# Antibody mutations against DNA-binding protein KGY66_03395

Target, from a Thermoplasmatota archaeon: MADEDELEELKKKKMQELKEKQGSEEVQEEAKQQMEAQKKAMLRKVMTPDARERLGRVRMARPQLAEQIESQIIALAQRGGTEGKIDDETLKKLLKKLSGQKKEINIKRR

Starting antibody Fv, numbered sequentially along each chain: VH: QVKLVESGGGVVQPGRSLRLSCEASGFTSIGDADHWVRQAPGKGLEWVAVIFNILGQKYYADSVKGRFTISRDNSKNTVFMQMDSLRAEDTAVYYCHRENVYPRYPETYWGQGTLVTVSS VL: DIQMTQSPSTLSASVGDRVTITCRASQSINNYLAWYQQKAGKAPKLLIYKASSLQSGVPSRFSGSGSETDFTLTISSLQPDDVATYYCQQSRTVRLTFGQGTKVEIK

Computed backbone of the complex, before any changes:
């Protein structure tokens, strides 16, 4: 079918453009959007709605902390380290612990 | 620039305890996870324990569970392993191993190891 | 736990030979496999991550392939500097496991 051939050529051309335009703003933005979508999908699978809402509030105030928490939740979930969903009480306890360790998250530069 | 340095190894009798330390220097973050990996003389690599540095979750190999405790002092960027009820089969070089595998490129770091000898 | 079985245990080859080491996982680990090189008295050094991605600074004669349960490390032309023990390691789970190692020697 001509439509299938045309689609395959467009896919091939698109892949080549992404490969050749290393560091381009379009390629970087497209990759970032895919990564954010995968992150959100994983977080919905392993966090309760209330916990995700709380993490959203953390992101507004302390975006680097939120990214670190999300990164580690995803790492654990991908490796079978979460048995159930992370609920709001668990996230609150984590945030209290990390607030007491604020200095440790901002590791010294030299 | 960045490095992991283990310490606390030595020679001890069976049934005694040791505490290993792994000090991380030159890092701009505390990393995703820190592991202890050991290697008995002439043998292969054996994973021992991990601590996930933000969430604080800990996991152990069955061979050490209940005897070894991994912990972390984030203010010193230092990981510890308390080793109780040591046995001859715990004799090994113990490596500290840090991983940052998310999101894009893995960053893996190894110390040079500290020797623990458990013998009468 | 996921068992990682390496083959062969020892391998002797001439300089310039193509060397192949295999690693089999007892269950699917997707592409969560790393290859390490360890020289005597040294800490392990990462060669390959995600089954086939070459670590920065590693010679291009090293390559990795495979997925799910069967993985291969290839050295396209063995060099004297490649004398070492090689380990595969899975990170599909939080409890890491290593293959038993493959010692590579030059004839």
């Amino acid at each position: 079918m001509a439509d299938e051939d045309e689609l395959e050529e467009l896919k091939k051309k698109k892949m080549q453009e992404l490969k050749e335009k290393q560091g381009s703003e379009e390629v970087q933005e497209e990759a970032k959007q895919q990564m954010e979508a995968q992150k959100k999908a994983m977080l919905r699978k392993v966090m309760t709605p209330d916990a995700r809402e709380r993490l959203g509030r953390v992101r507004m105030a302390r975006p680097q902390l939120a990214e670190q928490i999300e990164s580690q939740i995803i790492a654990l979930a991908q490796r079978g380290g979460t048995e159930g969903k992370i609920d709001d009480e668990t996230l609150k306890k984590l945030l209290k612990k990390l607030s007491g360790q604020k200095k440790e998250i901002n590791i010294k530069r030299r | 620039q960045v490095k992991l340095v283990e310490s606390g190894g030595g020679v001890v009798q069976p049934g005694r305890s040791l505490r290993l330390s792994c000090e991380a220097s030159g890092f701009t973050s505390i990393g995703d996870a820190d592991h202890w990996v050991r290697q008995a003389p002439g043998k292969g690599l054996e994973w021992v324990a991990v601590i996930f540095n933000i969430l604080g979750q800990k996991y152990y190999a069955d061979s050490v569970k209940g005897r070894f405790t991994i912990s972390r002092d984030n203010s010193k960027n230092t990981v510890f392993m308390q080793m109780d009820s040591l046995r001859a089969e715990d004799t090994a070089v113990y490596y500290c191993h840090r991983e940052n595998v998310y999101p894009r490129y893995p960053e893996t770091y190894w110390g040079q190891g500290t020797l623990v000898t458990v013998s009468s | 736990d996921i068992q990682m079985t390496q083959s062969p245990s020892t391998l002797s080859a001439s300089v310039g030979d193509r060397v192949t080491i295999t690693c089999r996982a007892s269950q699917s680990i997707n592409n969560y496999l790393a290859w390490y090189q360890q020289k005597a008295g040294k800490a392990p050094k990462l060669l390959i991550y995600k089954a086939s991605s070459l670590q920065s600074g590693v010679p291009s004669r090293f390559s990795g392939s495979g997925s799910e349960t069967d993985f291969t490390l290839t050295i396209s032309s063995l060099q004297p500097d490649d004398v070492a023990t090689y380990y595969c390691q899975q990170s599909r789970t939080v409890r890491l496991t290593f293959g038993q190692g493959t010692k590579v020697e030059i004839k």

All structures and binding effects here are computed predictions, not laboratory measurements.

## Heavy-chain L to H at position 55 and Y to F at position 102

How does this candidate compare with the template, initially the starting antibody?

Result: It is predicted to bind far worse.

In the template, CDR-H2's L55 rests against target Q72, I73, L76 and L94, while CDR-H3's Y102 meets target S71 and I74. Polar histidine may suit the greasy patch poorly, but the candidate has no reliable pose, and either mutation could be responsible.

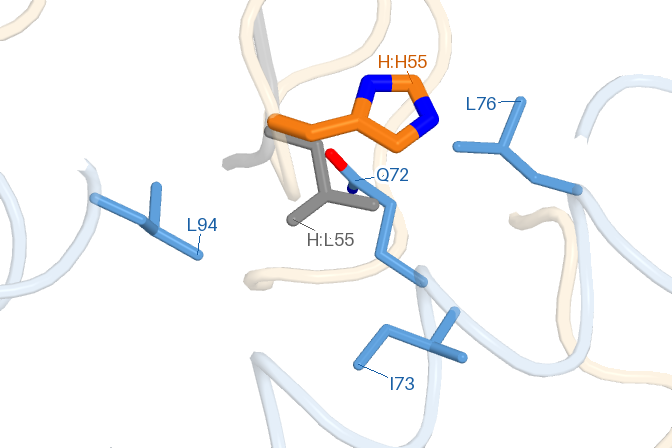
Heavy-chain L to H at position 55, overlaid on the template's pose near target Q72, I73, L76 and L94, with the old side chain gray, the new orange and target residues blue. Here and below, any dashes link polar atoms that lie close in one sampled model; the text counts only contacts that most of the models share.

## Heavy-chain D to I at position 32 and L to S at position 55, light-chain Y to N at position 32

Should we expect these mutations to boost binding?

Result: No, a decline is predicted.

Heavy-chain D32 makes a backbone hydrogen bond to target Q72, and light-chain Y32 grazes target Q78. Serine removes most of heavy-chain L55's hydrophobic surface, which may matter, but no dependable pose emerges to separate the effects.

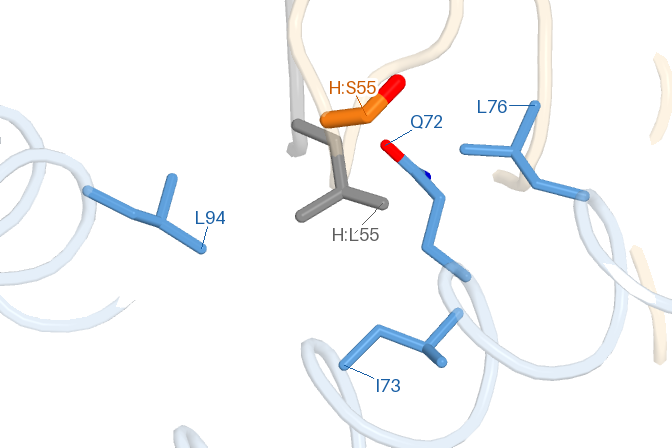
Heavy-chain L to S at position 55, overlaid on the template's pose near target Q72, I73, L76 and L94.

## Heavy-chain G to F at position 31, light-chain T to E at position 93

Would this pair make the binder better?

Result: Probably not; it looks far worse in the prediction.

Heavy-chain G31 only brushes target Q72, and light-chain T93 makes a backbone hydrogen bond to target R79. A ring replacing glycine might crowd CDR-H1, though the model cannot place this candidate confidently.

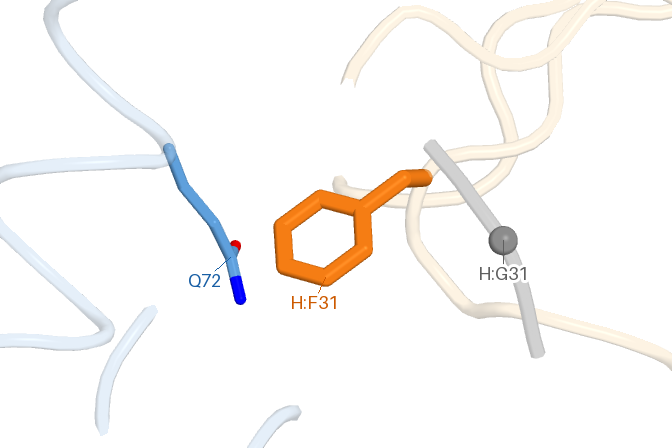
Heavy-chain G to F at position 31, with target Q72.

## Heavy-chain I to L at position 54

Keep or toss this CDR-H2 mutation?

Result: Keep; predicted binding improves, and this becomes the template.

I54 lies against target Q68, I69 and Q72, whereas L54, in a shifted pose, meets Q72, I73 and L94. Heavy-chain I30 gains target Q72 and L98, although several backbone hydrogen bonds to Q72 disappear. Leucine branches farther from the backbone, which may fit this hydrophobic surface better.

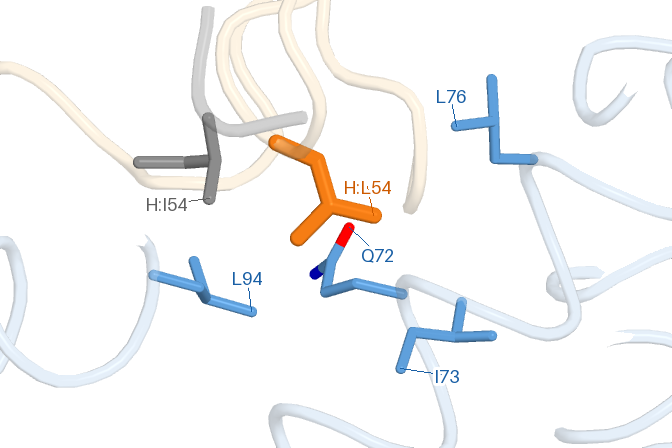
Heavy-chain I to L at position 54, the old binder overlaid on the new pose, with target Q72, I73, L76 and L94.

## Heavy-chain I to F at position 30

How does binding compare with the template after this CDR-H1 mutation?

Result: It is predicted to be weaker.

I30 touches target I69, Q72 and L98; F30 retains only L98. The binder shifts, and heavy-chain L54 loses target I73. The rigid ring seems a poorer fit than the compact branched chain.

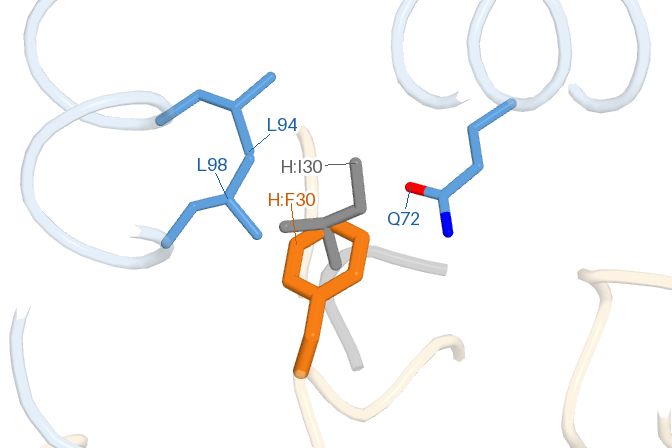
Heavy-chain I to F at position 30, the old binder overlaid on the new pose, with target Q72, L94 and L98.

## Heavy-chain L to M at position 55, light-chain N to E at position 30 and V to N at position 94

Is a boost in binding likely here?

Result: No, the prediction is a decline.

Heavy-chain L55 now sits against target L76 and I86. Light-chain N30 has no lasting contact, while light-chain V94 lies against target R79 and bonds to it backbone to backbone. Methionine stays hydrophobic and asparagine does not, but without a trustworthy pose the cause stays open.

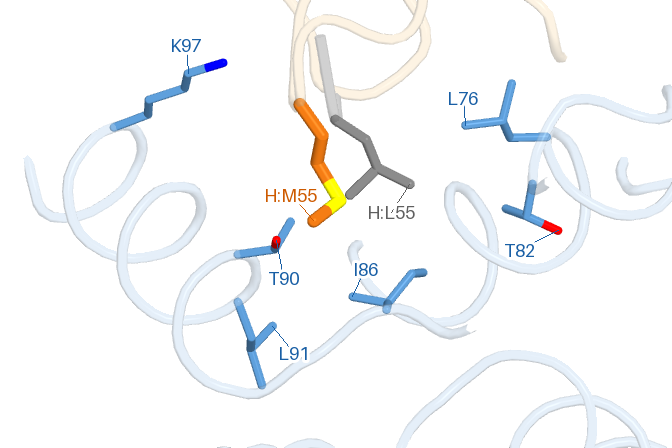
Heavy-chain L to M at position 55, overlaid on the template's pose near target L76, T82, I86 and T90.

## Heavy-chain G to S at position 31, N to F at position 53 and Q to F at position 57

Would these mutations improve the binder?

Result: Probably, yes; predicted binding improves, and all three enter the template.

F53 trades N53's side-chain hydrogen bond to target K97 for packing against K97 and L98, keeping the backbone bond. F57 settles onto target L76, G81 and T82, which Q57 only skims. S31 remains peripheral. As the pose shifts, heavy-chain L55 gains target T90 and L94. Broader nonpolar coverage plausibly helps, though no mutation is tested alone.

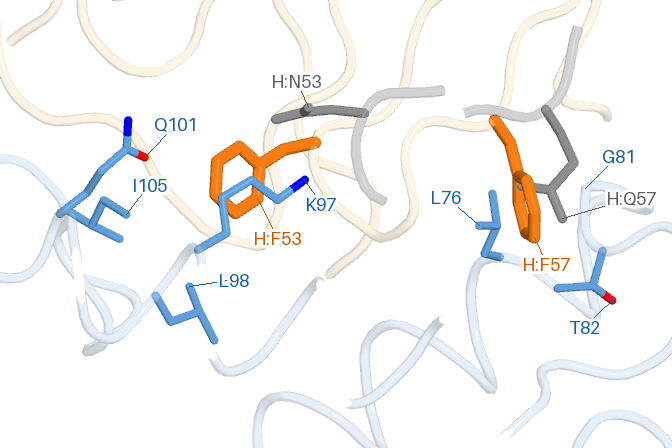
Heavy-chain Q to F at position 57 and N to F at position 53, with target L76, G81, T82, K97 and L98.

## Heavy-chain F to I at position 27, T to D at position 28 and V to Y at position 101

Keep or toss, as far as binding goes?

Result: Toss; predicted binding worsens greatly.

I27 loses F27's contact with target E104 and N106. D28 meets target K108 but gives up T28's backbone pairing with N106. V101 nestles against target A75 and L76, whereas bulkier Y101 meets R79 instead, and the binder moves. Both separate footholds appear to suffer.

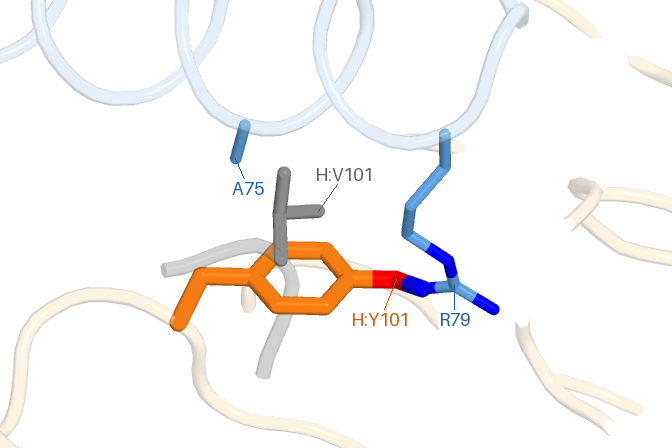
Heavy-chain V to Y at position 101, the old binder overlaid on the new pose, with target A75 and R79.

## Heavy-chain S to N at position 31, L to K at position 55 and E to G at position 99

How does this candidate measure up to the template?

Result: It is expected to bind much worse.

S31 is marginal, but L55 covers target I86, T90 and L94, and E99 forms a salt bridge with target R79. Lysine brings charge to a largely nonpolar patch, and glycine cannot form the bridge. Either might hurt; no credible pose is available to decide.

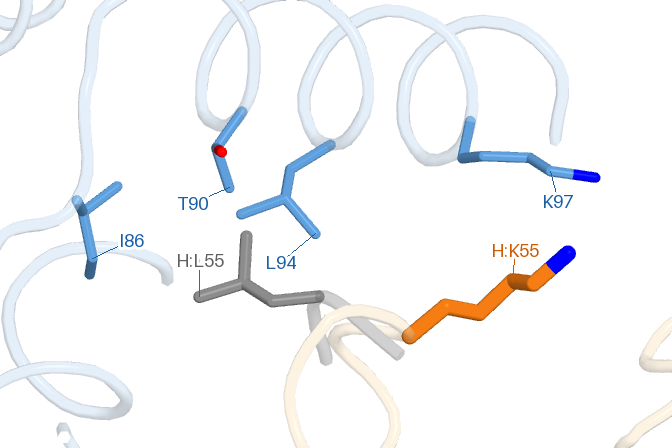
Heavy-chain L to K at position 55, with target I86, T90, L94 and K97.

## Heavy-chain Y to F at position 102

Should this mutation on its own boost binding?

Result: No, a steep decline is predicted.

Y102 lies against target S71 and A75, with a backbone hydrogen bond to Q72. F102 only grazes S71 and Q72, and heavy-chain V101 loses target L76. Tyrosine's hydroxyl, the only difference, may help seat the ring. This mutation could also account for much of the first candidate's decline.

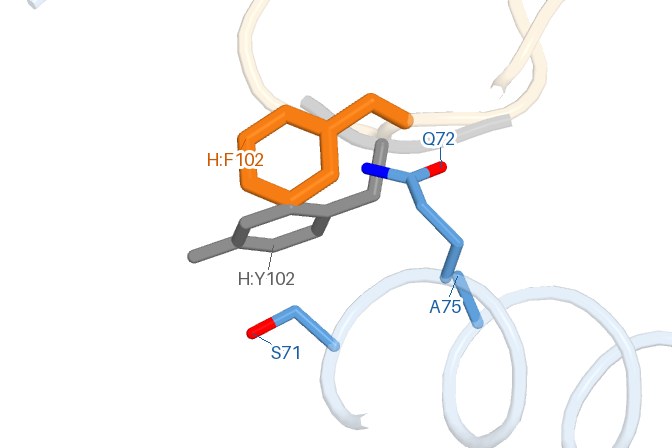
Heavy-chain Y to F at position 102, with target S71, Q72 and A75.

## Light-chain Y to N at position 32

Would this CDR-L1 mutation make the binder better?

Result: Probably not; modelled binding is far worse.

Neither residue holds a steady contact with the target, so direct contacts cannot explain this. Elsewhere, heavy-chain I30 loses target I69, and heavy-chain L55 exchanges target T90 for L76. The tyrosine may support neighboring loops.

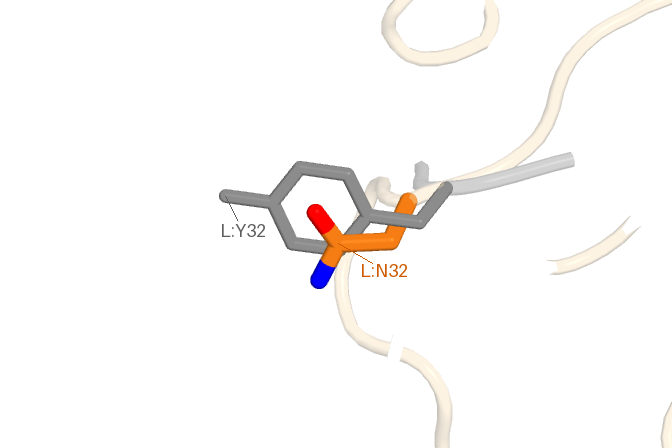
Light-chain Y to N at position 32, with no target residue near enough to draw.

## Light-chain S to Y at position 91

Keep or toss this CDR-L3 mutation?

Result: Toss; predicted binding worsens.

Both residues make the same backbone hydrogen bond to target R79, and the larger ring adds no contact. The contacts leave the decline unexplained.

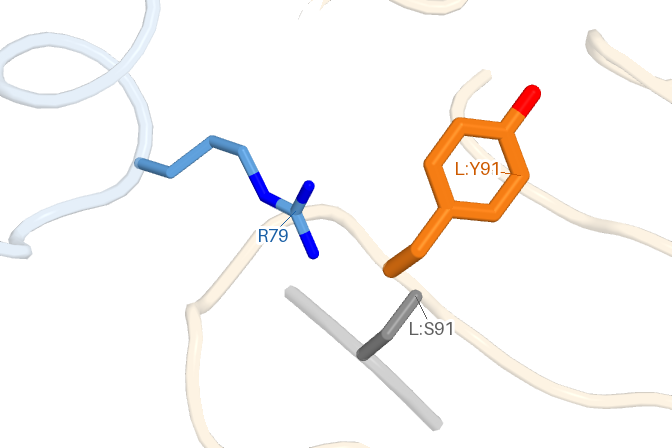
Light-chain S to Y at position 91, with target R79.

## Heavy-chain S to I at position 31, L to T at position 54 and E to R at position 107

How does binding compare with the template's?

Result: It is predicted to be far weaker.

L54 touches target Q72, I73 and L94; smaller, more polar T54 reaches only L94. I31 and R107 lose their predecessors' faint contacts around target R109, where a positive charge may be unwelcome. The pose shifts and heavy-chain F53 loses target L98, suggesting a loosened CDR-H2, though the mutations' shares are unknown.

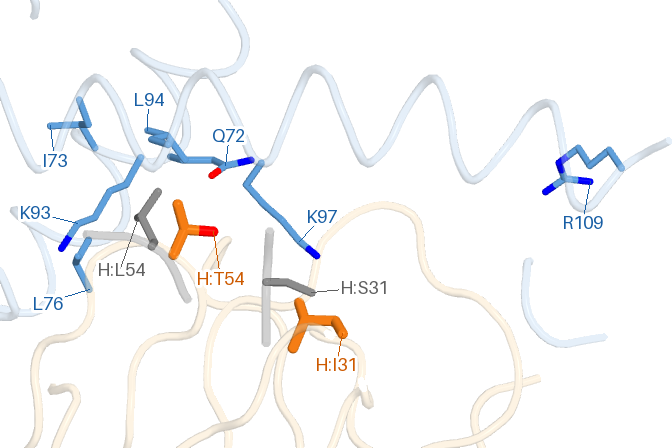
Heavy-chain L to T at position 54 and S to I at position 31, with target Q72, I73, L94 and R109.

## Heavy-chain E to D at position 99 and V to I at position 101

Should we expect these CDR-H3 mutations to boost binding?

Result: Yes, a boost is predicted, and both join the template.

Shorter D99 gives up E99's salt bridge with target R79. Where V101 meets target A75 and L76, I101 meets Q72 and L76 and adds a backbone hydrogen bond to R79. The binder shifts, bringing heavy-chain I30 and L54 onto target Q68. The new fit apparently outweighs the lost bridge, but credit belongs to the pair.

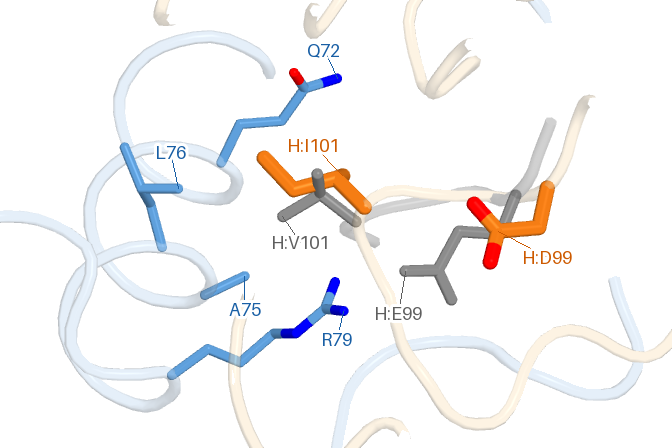
Heavy-chain V to I at position 101 and E to D at position 99, with target Q72, A75, L76 and R79.

## Heavy-chain Y to S at position 102

Would this make a better binder?

Result: Probably not; the prediction is far worse.

Y102 now hydrogen-bonds to target S71 while resting on S71 and A75. S102 scarcely reaches A75, and the pose changes. Since phenylalanine also fares badly, this site seems to need ring and hydroxyl together.

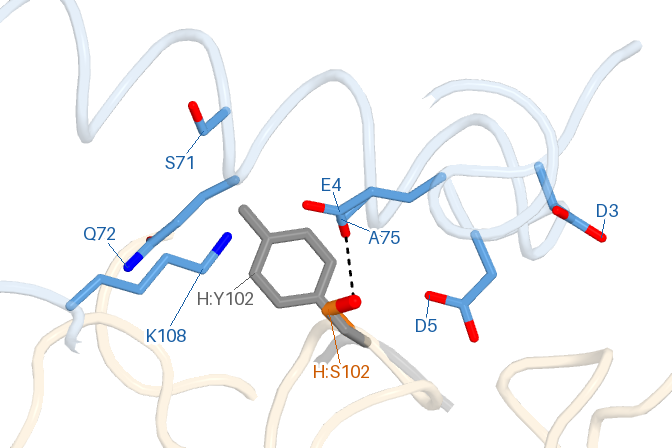
Heavy-chain Y to S at position 102, with target S71, Q72 and A75 among the residues drawn.

## Heavy-chain L to V at position 54, F to S at position 57 and P to L at position 103

Keep or toss this combination?

Result: Toss; predicted binding drops sharply.

L54 covers target Q68, I69, Q72 and L98, F57 covers target L76, I86 and T90, and P103 rests on target R79. Shrinking the first two probably sacrifices hydrophobic contact, and losing proline may loosen CDR-H3, but no convincing pose confirms this.

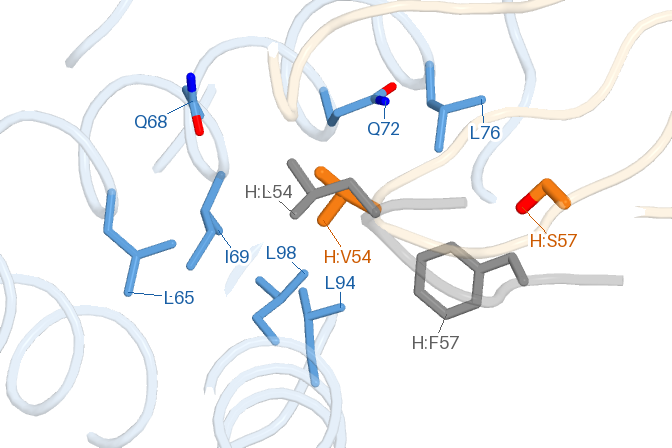
Heavy-chain L to V at position 54 and F to S at position 57, with target Q68, I69, Q72, L76 and L98.

## What this target wants from a binder

The best design overall, predicted to bind far better than the start, carries heavy-chain S31, F53, L54, F57, D99 and I101: VH: QVKLVESGGGVVQPGRSLRLSCEASGFTSISDADHWVRQAPGKGLEWVAVIFFLLGFKYYADSVKGRFTISRDNSKNTVFMQMDSLRAEDTAVYYCHRDNIYPRYPETYWGQGTLVTVSS VL: DIQMTQSPSTLSASVGDRVTITCRASQSINNYLAWYQQKAGKAPKLLIYKASSLQSGVPSRFSGSGSETDFTLTISSLQPDDVATYYCQQSRTVRLTFGQGTKVEIK

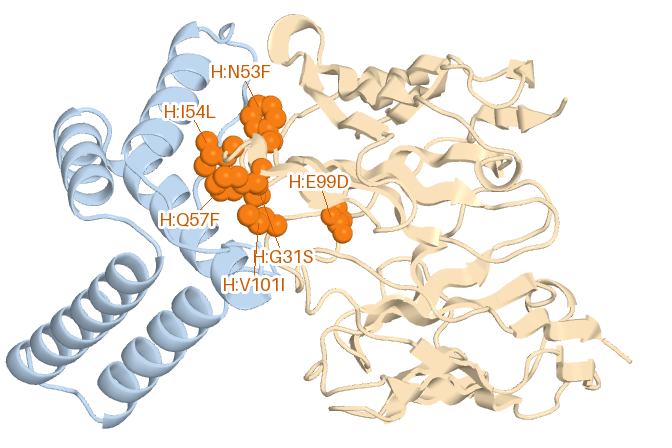
The final complex, target pale blue and binder pale orange, with side chains that differ from the start as orange spheres.

The predictions favor a hydrophobic CDR-H2 over target I69, I73, L76, I86, L94 and L98, with leucine at heavy-chain 54 and 55 and phenylalanine at 53 and 57. Of these, only L54 is tested alone. They also favor branched aliphatic side chains at heavy-chain 30 and 101, near target Q72, and tyrosine at heavy-chain 102 against target S71 and A75.

Target R79 is held mainly by backbone hydrogen bonds from heavy-chain I101 and light-chain S91, T93 and V94, so a salt bridge appears dispensable. Heavy-chain F27 and T28 hold target N106.

The predictions argue against rings at heavy-chain 30 or light-chain 91, and against replacing heavy-chain Y102 or light-chain Y32, even though the latter has no steady target contact. With less certainty, because those mutations come in combinations, they discourage smaller or polar residues at heavy-chain 54, 55 and 57.